# Side-chain requirements of a nanobody against S-adenosylmethionine decarboxylase

The target is S-adenosylmethionine decarboxylase from Ktedonobacteria: MTTPPVGLHILSELYDCERVGKIDKQTLSEKVAQLVRENQLTQIGALYHEFEGGGITAVIPLAESHIALHTWPELAYVTLEVYVCNYTRDNSNAARNVHQAIAELFAPGRMQTHELTR

The starting binder is a nanobody of 119 residues: EVKLVESGGGLVQPGGSLRLSCAASGFDIGRSVMGWYRQTPGKQRDLVADIVYDLATLYGDSVKGRFTISRDNTKNTVYLQMNSLKPEDTAVYYCARSPLVGGRRYKYWGQGTQVTVSS

Computed backbone of the complex, before any changes:
């Protein structure tokens, strides 16, 4: 019996991100692309949308899956997810590295993280 | 042993400059969030600047444009270049390591260095 490949999906809620409003769409796009490249993941697109008030929604498809995030500057709050597929190699360390670095860009005071194997 | 040692404080006239140094040991500053804070008696420590890995630097509003945070990974040292100093910048300046461990932000402080701006 052939089983589908499994991957690692990291989901987190970032709290007390007092500086989230100081990070604009252009800066975030550049830093995420840098992190993906440095961790040898392949970015195949991106959508970044900045709302009035400074909140950002981003979806960044990867060859292996995706990164998505949403910011709420008025709440000092961010949701972040990083999903990778472990089909041809183990990308779990890359996912954890990228997730940690993006989270630290927002400098949360507290973060809740859920990891799923799927 | 994790240790942070600040230096470079002193007395300076308004408009002058100082460069603070924070020599770190026991961990790699390139893989930690590092920052400078300052405190006057009876008040909370206020963020002056921080540096997030190779990704970003952030500054408090009152120092933006006058202060620059930087680091030298080969010396494991963080710097704060302070230009155009004002009497309001008088404070004890602390270096901080701010790791996120188990989902919680911690702060580890050096002993501080006094900066006094006075004519």
């Amino acid at each position: 019996m052939t089983t589908p490949p499994v991957g690692l999906h990291i989901l987190s809620e970032l709290y007390d991100c007092e500086r989230v409003g100081k990070i604009d769409k252009q800066t975030l796009s550049e830093k995420v692309a840098q992190l993906v490249r440095e961790n040898q993941l392949t970015q195949i697109g991106a959508l970044y949308h900045e709302f009035e008030g400074g909140g950002i929604t981003a979806v960044i498809p990867l060859a292996e899956s995706h990164i998505a995030l949403h910011t709420w500057p008025e709440l000092a709050y961010v949701t972040l997810e990083v999903y990778v597929c472990n089909y041809t190699r183990d990308n779990s360390n890359a996912a954890r590295n990228v997730h940690q670095a993006i989270a630290e860009l927002f400098a949360p005071g507290r973060m809740q993280t859920h990891e799923l194997t799927r | 042993e994790v240790k942070l040692v600040e230096s470079g404080g002193g007395l300076v006239q308004p408009g002058g400059s100082l460069r603070l140094s924070c020599a770190a040991s026991g961990f790699d500053i390139g893989r930690s969030v590092m920052g400078w804070y300052r405190q006057t008696p009876g008040k909370q420590r206020d963020l002056v600047a921080d540096i997030v890995y190779d990704l970003a630097t952030l500054y408090g509003d009152s120092v933006k444009g006058r202060f620059t945070i930087s680091r030298d990974n080969t010396k494991n040292t963080v710097y704060l270049q302070m230009n155009s100093l004002k009497p309001e910048d008088t404070a004890v300046y602390y270096c901080a390591r701010s790791p996120l461990v188990g989902g919680r932000r911690y702060k580890y402080w050096g002993q501080g260095t006094q900066v006094t701006v006075s004519s």

Residues are numbered sequentially along each chain, without an antibody numbering scheme. All structures and binding outcomes described here are computed, and none has been measured.

The site combines a helical surface, including target Lys31, Leu35, Ala101 and Glu104, with a strand running from Gly109 to Met111 and a loop bearing Arg19. In the starting design, the binder's CDR2 loop faces the helices and Arg19, CDR3 lies along the strand, and Val33 of CDR1 rests on target Glu104. Each mutant is made from, and compared with, the current lead, meaning the best design up to that point.

## Contacts with the helices, the strand and target Arg19

The double mutation Leu55Lys/Tyr59Lys is predicted to be strongly destabilizing for binding. Binder Leu55 lies against target Leu35 and Ala101 and makes a backbone hydrogen bond to Lys31, whereas binder Tyr59 has no steady contact. The mutant cannot be placed reliably on the target. A charge on that nonpolar patch is a plausible cause, although the two mutations are not separated.

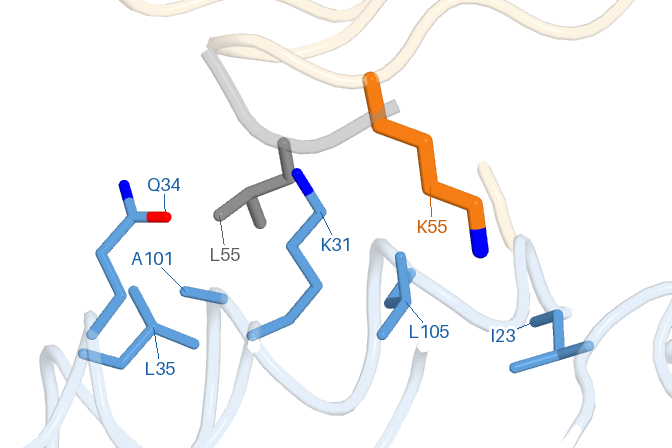
Leu55Lys laid onto the earlier pose near target Lys31, Leu35, Ala101 and Leu105, with the old side chain gray, the new one orange and target residues blue. Dashes in these pictures mark polar contacts in a single prediction; the text goes by what most predictions agree on, which may be fewer bonds.

The model indicates that Arg105Gly, in CDR3, greatly weakens the interface. The arginine forms a salt bridge with target Glu104, hydrogen-bonds to the backbone of Pro108, and both packs against Gly109 and pairs with its backbone. Glycine removes the side chain and adds flexibility, which may be why no dependable pose emerges.

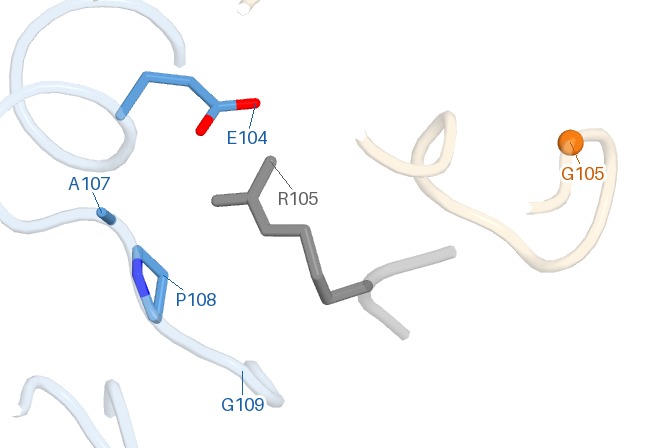
Arg105Gly laid onto the earlier pose, with target Glu104, Ala107, Pro108 and Gly109.

With Arg105Pro, the binder's predicted hold is looser. The pose is again uncertain. Proline lacks both the positive charge and a backbone NH, and since a rigid and a flexible replacement each fall behind, loss of the arginine's contacts is the simpler explanation.

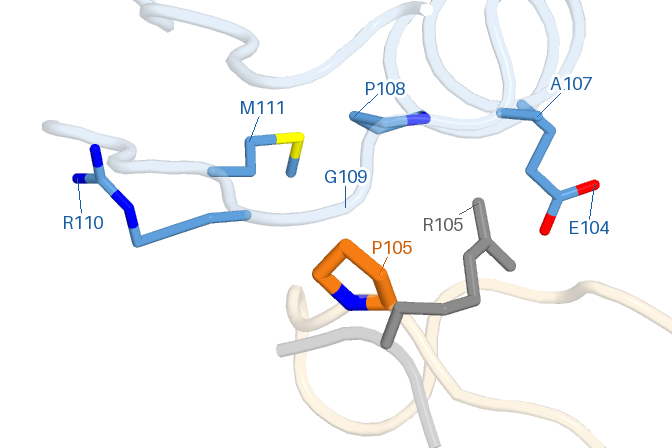
Arg105Pro beside target Glu104 and the stretch from Ala107 to Met111.

Asp50Thr, in CDR2, is computed to destabilize binding. The aspartate forms a salt bridge with target Arg19 that neutral threonine cannot reproduce. The mutant has no well-defined placement, suggesting that this charge pair helps to orient the binder.

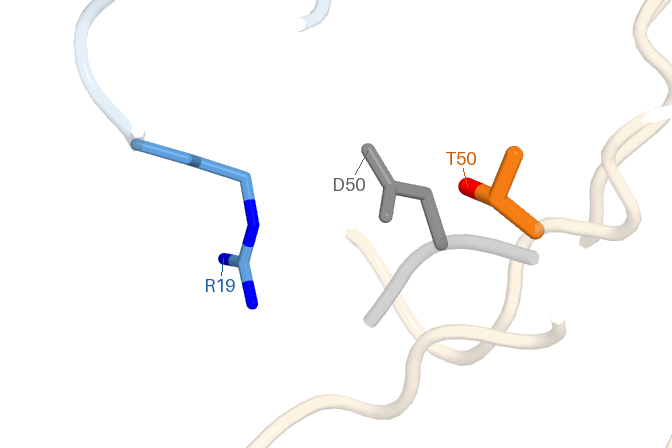
Asp50Thr with target Arg19.

## Along CDR2 and across to CDR3

According to the model, Tyr59Asp strengthens the interface, and this mutant becomes the current lead. Neither residue touches the target steadily, and packing is lost between binder Val33 and target Glu104 and between binder Leu55 and target Ala101. The contacts do not explain the gain.

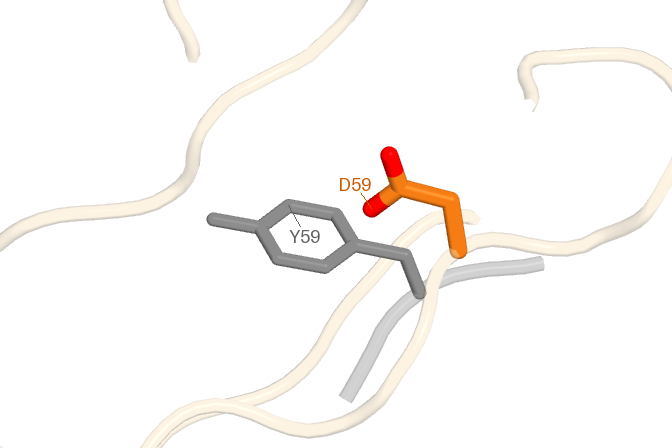
Tyr59Asp, with the old binder laid onto the new pose and no target residue close enough to draw.

Thr57Ala/Arg105Glu gives a looser modelled hold. Binder Glu105 keeps none of the arginine's contacts, possibly because target Glu104 repels it. The pose shifts: binder Ala57 packs against target Lys22, which threonine only grazed, and binder Asp59 forms a salt bridge with that lysine. Contacts around target Glu104 rearrange, and binder Leu100 and Gly103 release target Met111. The new interactions apparently fail to compensate for those lost along the strand.

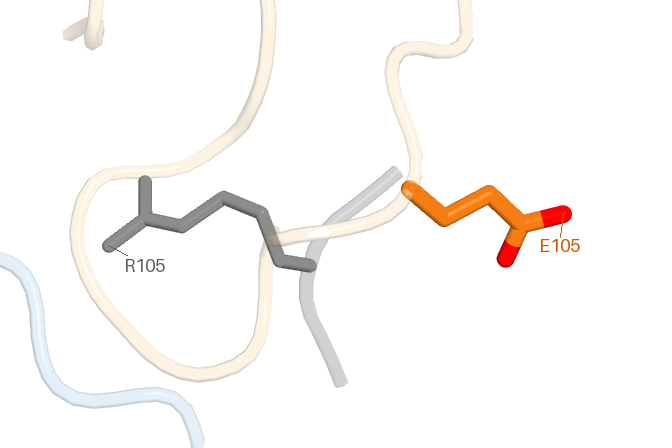
Arg105Glu, with the old binder laid onto the new pose and no target residue within drawing range.

Tyr53Arg/Thr57Pro is predicted to be destabilizing. In the current lead, binder Tyr53 lies on target Glu104 and Leu105 and hydrogen-bonds to the backbone of Ala101, whereas arginine only brushes Leu35, Glu38 and Ala101. Binder Pro57 makes no steady contact, and binder Val52 leaves target Glu104, although binder Asp54 gains a backbone hydrogen bond to target Lys31. Either the missing ring or proline's constraint on the backbone could be responsible.

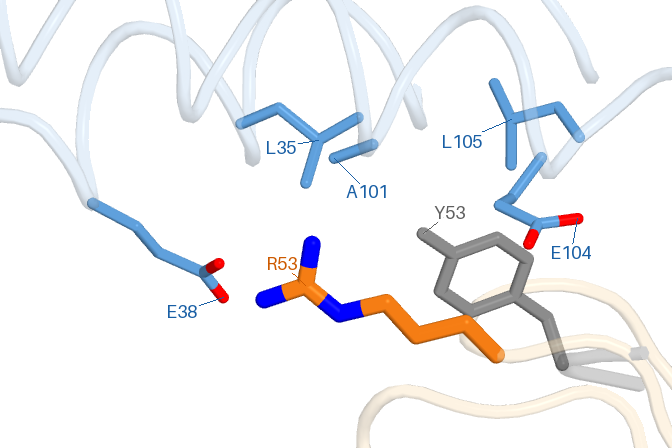
Tyr53Arg among target Leu35, Glu38, Ala101, Glu104 and Leu105.

The model finds that Leu58Phe greatly strengthens the interface, and it joins Asp59 in the current lead. Where the leucine rested on target Lys22, phenylalanine packs against Arg19, Ile23 and Leu105. Its broad ring probably suits both these aliphatic groups and the flat end of the arginine. Packing also appears elsewhere, with binder Val33, Tyr53 and Leu55 meeting target Glu104, Gln100 and Ala101, respectively.

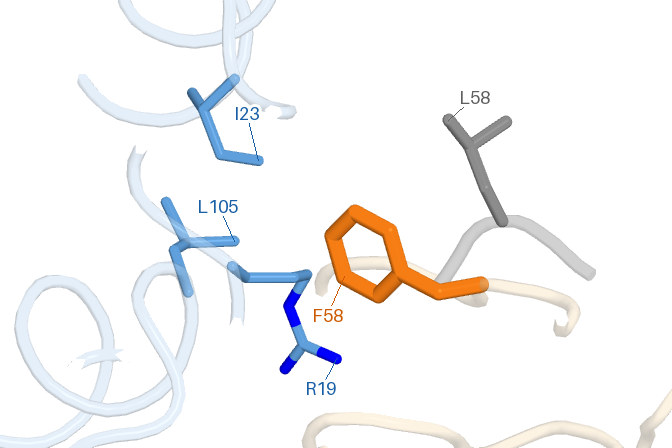
Leu58Phe with target Arg19, Ile23 and Leu105, the old binder laid onto the new pose.

With Arg105Tyr, the expected hold is much looser. Tyrosine packs against target Pro108 and retains a hydrogen bond to its backbone, but the salt bridge to Glu104 and the backbone pairing with Gly109 disappear. Some CDR2 packing on the helices goes too. Bulk and a hydrogen-bond donor thus seem insufficient to replace arginine.

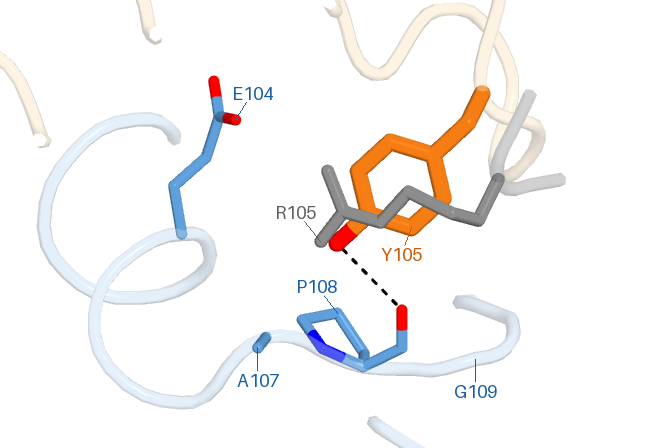
Arg105Tyr with target Glu104, Ala107, Pro108 and Gly109.

Asp54Asn is computed to be neutral for binding and is not carried forward. In this background, the acid and the similarly sized amide both make only glancing contact with target Gln34.

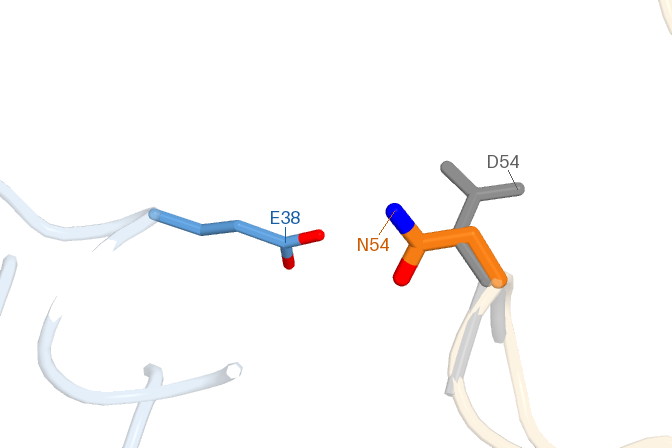
Asp54Asn near target Glu38.

## CDR3 and the margins of the site

In the model, Leu100Ser severely weakens the interface. This CDR3 leucine only lightly touches target Gln100, Glu104 and Pro108 through Met111, and serine retains just the touch on Gln100. However, binder Gly103 loses its backbone hydrogen bond with target Met111, binder Arg105 its salt bridge, and binder Phe58 its packing on target Ile23. The leucine may therefore brace the loop so that its neighbours can engage.

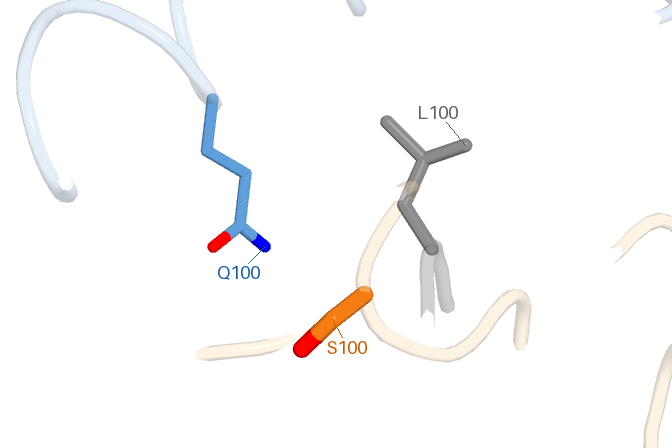
Leu100Ser with target Gln100, the old binder laid onto the new pose.

Thr57Ala alone leaves the predicted hold neither tighter nor looser, so threonine stays. Neither residue contacts the target steadily from this CDR2 position. This points to Arg105Glu as the costly part of the earlier pair, though the background has since changed.

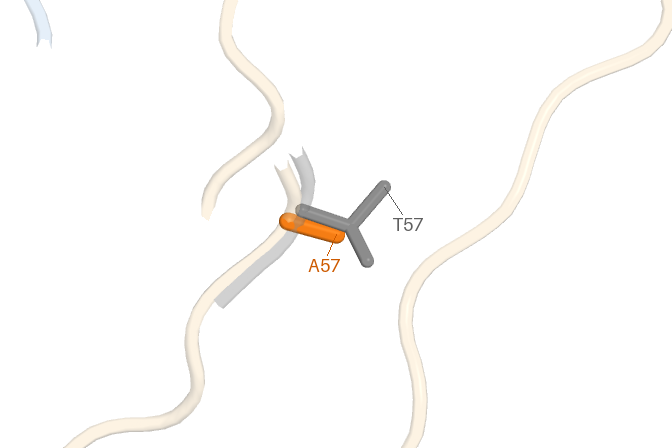
Thr57Ala, with no target residue near enough to show.

Tyr106Val, in CDR3, is predicted to be neutral and is not retained. Neither side chain engages the target. Binder Arg104 now packs against target Arg110, but any benefit may be offset by the approach of like charges.

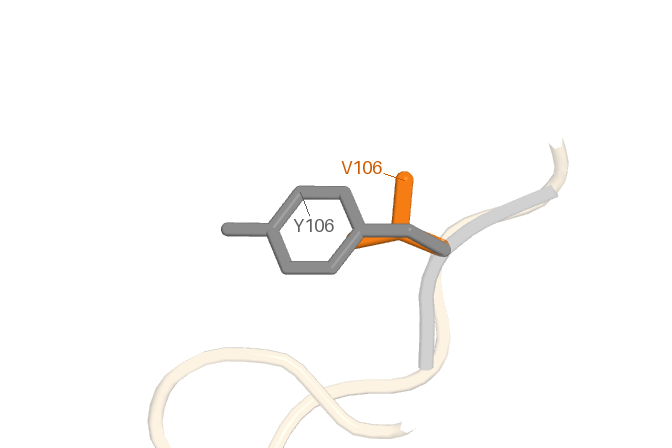
Tyr106Val, with no target residue close enough to draw.

The model suggests that Ser98Arg leaves the strength of the interface about the same, and the current lead stands. The CDR3 serine skims target Glu104, and arginine skims Glu104 and Ala107 without forming a salt bridge, while binder Tyr53 loses its packing on target Gln100. Merely placing a positive charge near the glutamate appears to add little.

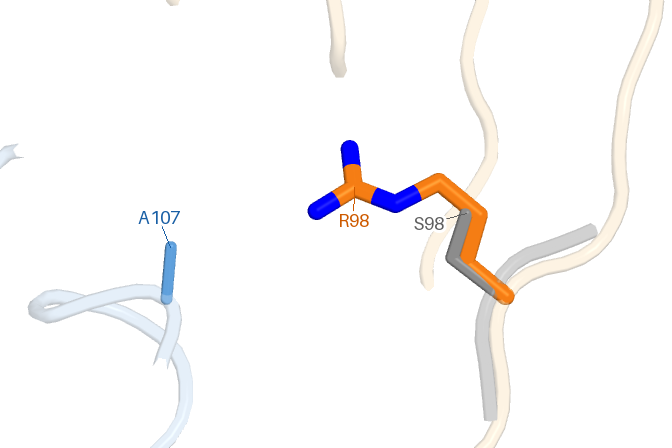
Ser98Arg near target Ala107.

## The helix-facing turn of CDR2, with changes in CDR3

Asp54Asn/Asp59Tyr makes the computed hold tighter, giving a new current lead that keeps Phe58 and restores Tyr59. Where the aspartate only grazed target Gln34, binder Asn54 makes a backbone hydrogen bond to it and a hydrogen bond to target Glu38. Binder position 59 still has no steady contact, and Phe58 leaves target Ile23. An amide should suit a neighbouring glutamate better than an acid does, but Asp54Asn alone was neutral, so the gain can be assigned only to the pair.

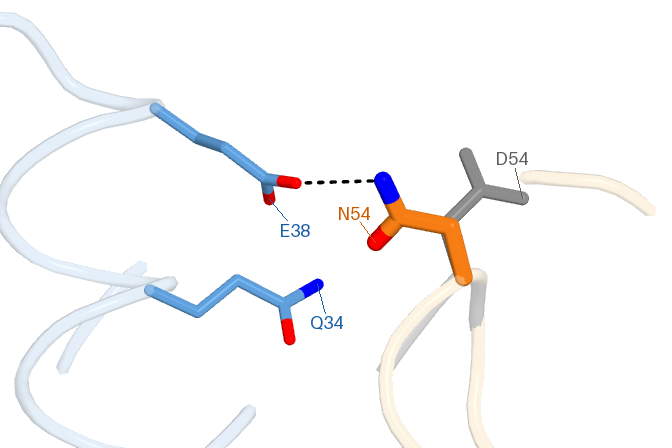
Asp54Asn with target Gln34 and Glu38.

Asn54Asp/Gly103Ser is predicted to destabilize binding. Binder Asp54 gives up the hydrogen bonds to target Gln34 and Glu38, while binder Ser103 loses the backbone pairing with target Met111 and only brushes Pro108 through Arg110. Binder Arg105 also loses its salt bridge and its bond to target Pro108, and new contacts with target Gln100 and Leu105 do not make up the difference. A side chain at position 103 may distort CDR3, but either mutation could contribute.

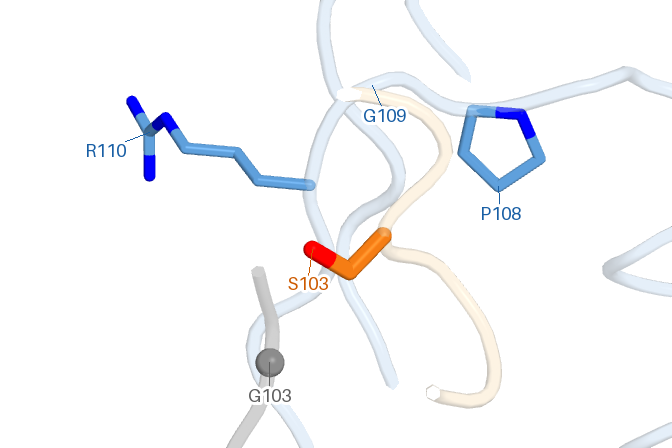
Gly103Ser with target Pro108, Gly109 and Arg110, the old binder laid onto the new pose.

The model indicates that Leu55Ala greatly weakens the interface. The leucine sits among target Lys31, Leu35, Ala101 and Leu105, with a backbone hydrogen bond to Lys31. Alanine keeps none of these contacts, and binder Asn54 loses its bond to target Glu38, although binder Leu100 gains packing on target Met111. Together with the earlier lysine mutant, this suggests that the position needs nonpolar bulk.

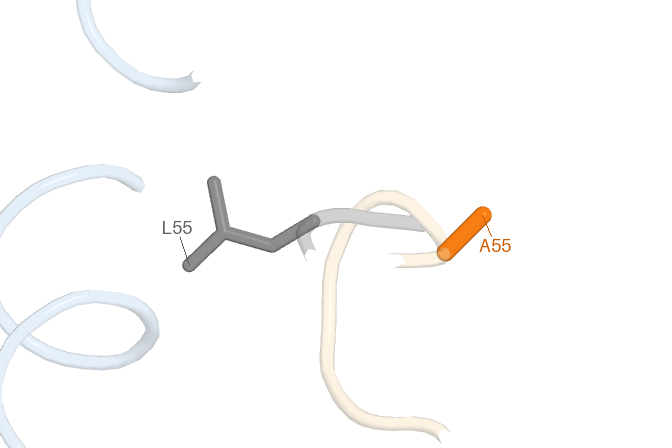
Leu55Ala, with the old binder laid onto the new pose and no target residue near enough to show.

With Tyr53Phe/Pro99Ala, the expected hold is neither tighter nor looser, and neither mutation is kept. Phenylalanine covers target Gln100, Ala101 and Glu104 as tyrosine does, suggesting that the hydroxyl is dispensable. Binder position 99, in CDR3, has no steady contact before or after, while the adjacent Leu100 gains packing on target Met111.

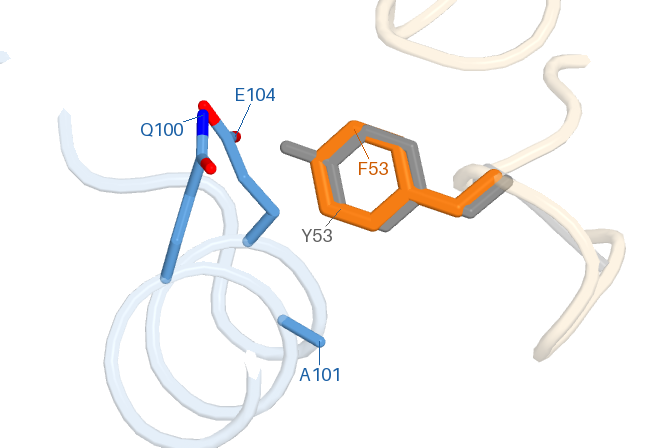
Tyr53Phe against target Gln100, Ala101 and Glu104.

## The interface as a whole

The best design of the series carries Asp54Asn/Leu58Phe and is predicted to bind far better than the start, with a confidently modelled interface.

Its sequence is: EVKLVESGGGLVQPGGSLRLSCAASGFDIGRSVMGWYRQTPGKQRDLVADIVYNLATFYGDSVKGRFTISRDNTKNTVYLQMNSLKPEDTAVYYCARSPLVGGRRYKYWGQGTQVTVSS

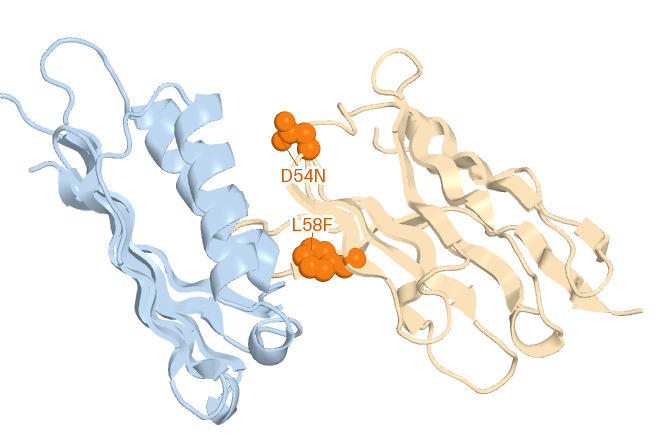
The final complex, with the target pale blue, the binder pale orange and the side chains that differ from the start as orange spheres.

In CDR2, the predictions favor a bulky aliphatic residue at position 55 for the patch around target Leu35 and Ala101, and an acid at 50 and phenylalanine at 58 to engage target Arg19. Evidence from paired mutations also supports an aromatic ring at binder position 53 and, alongside Tyr59, asparagine at 54 facing target Gln34 and Glu38.

In CDR3, they favor arginine at 105, which links target Glu104 to the backbone of Pro108 and Gly109, leucine at 100 as a likely support, and probably glycine at 103 to pair with target Met111. Binder positions 57, 98, 99 and 106 each tolerate a substitution without predicted benefit. The changes to avoid, on these predictions, are replacing binder Arg105, removing the charge of Asp50, and putting small or polar side chains in place of Leu55 or Leu100.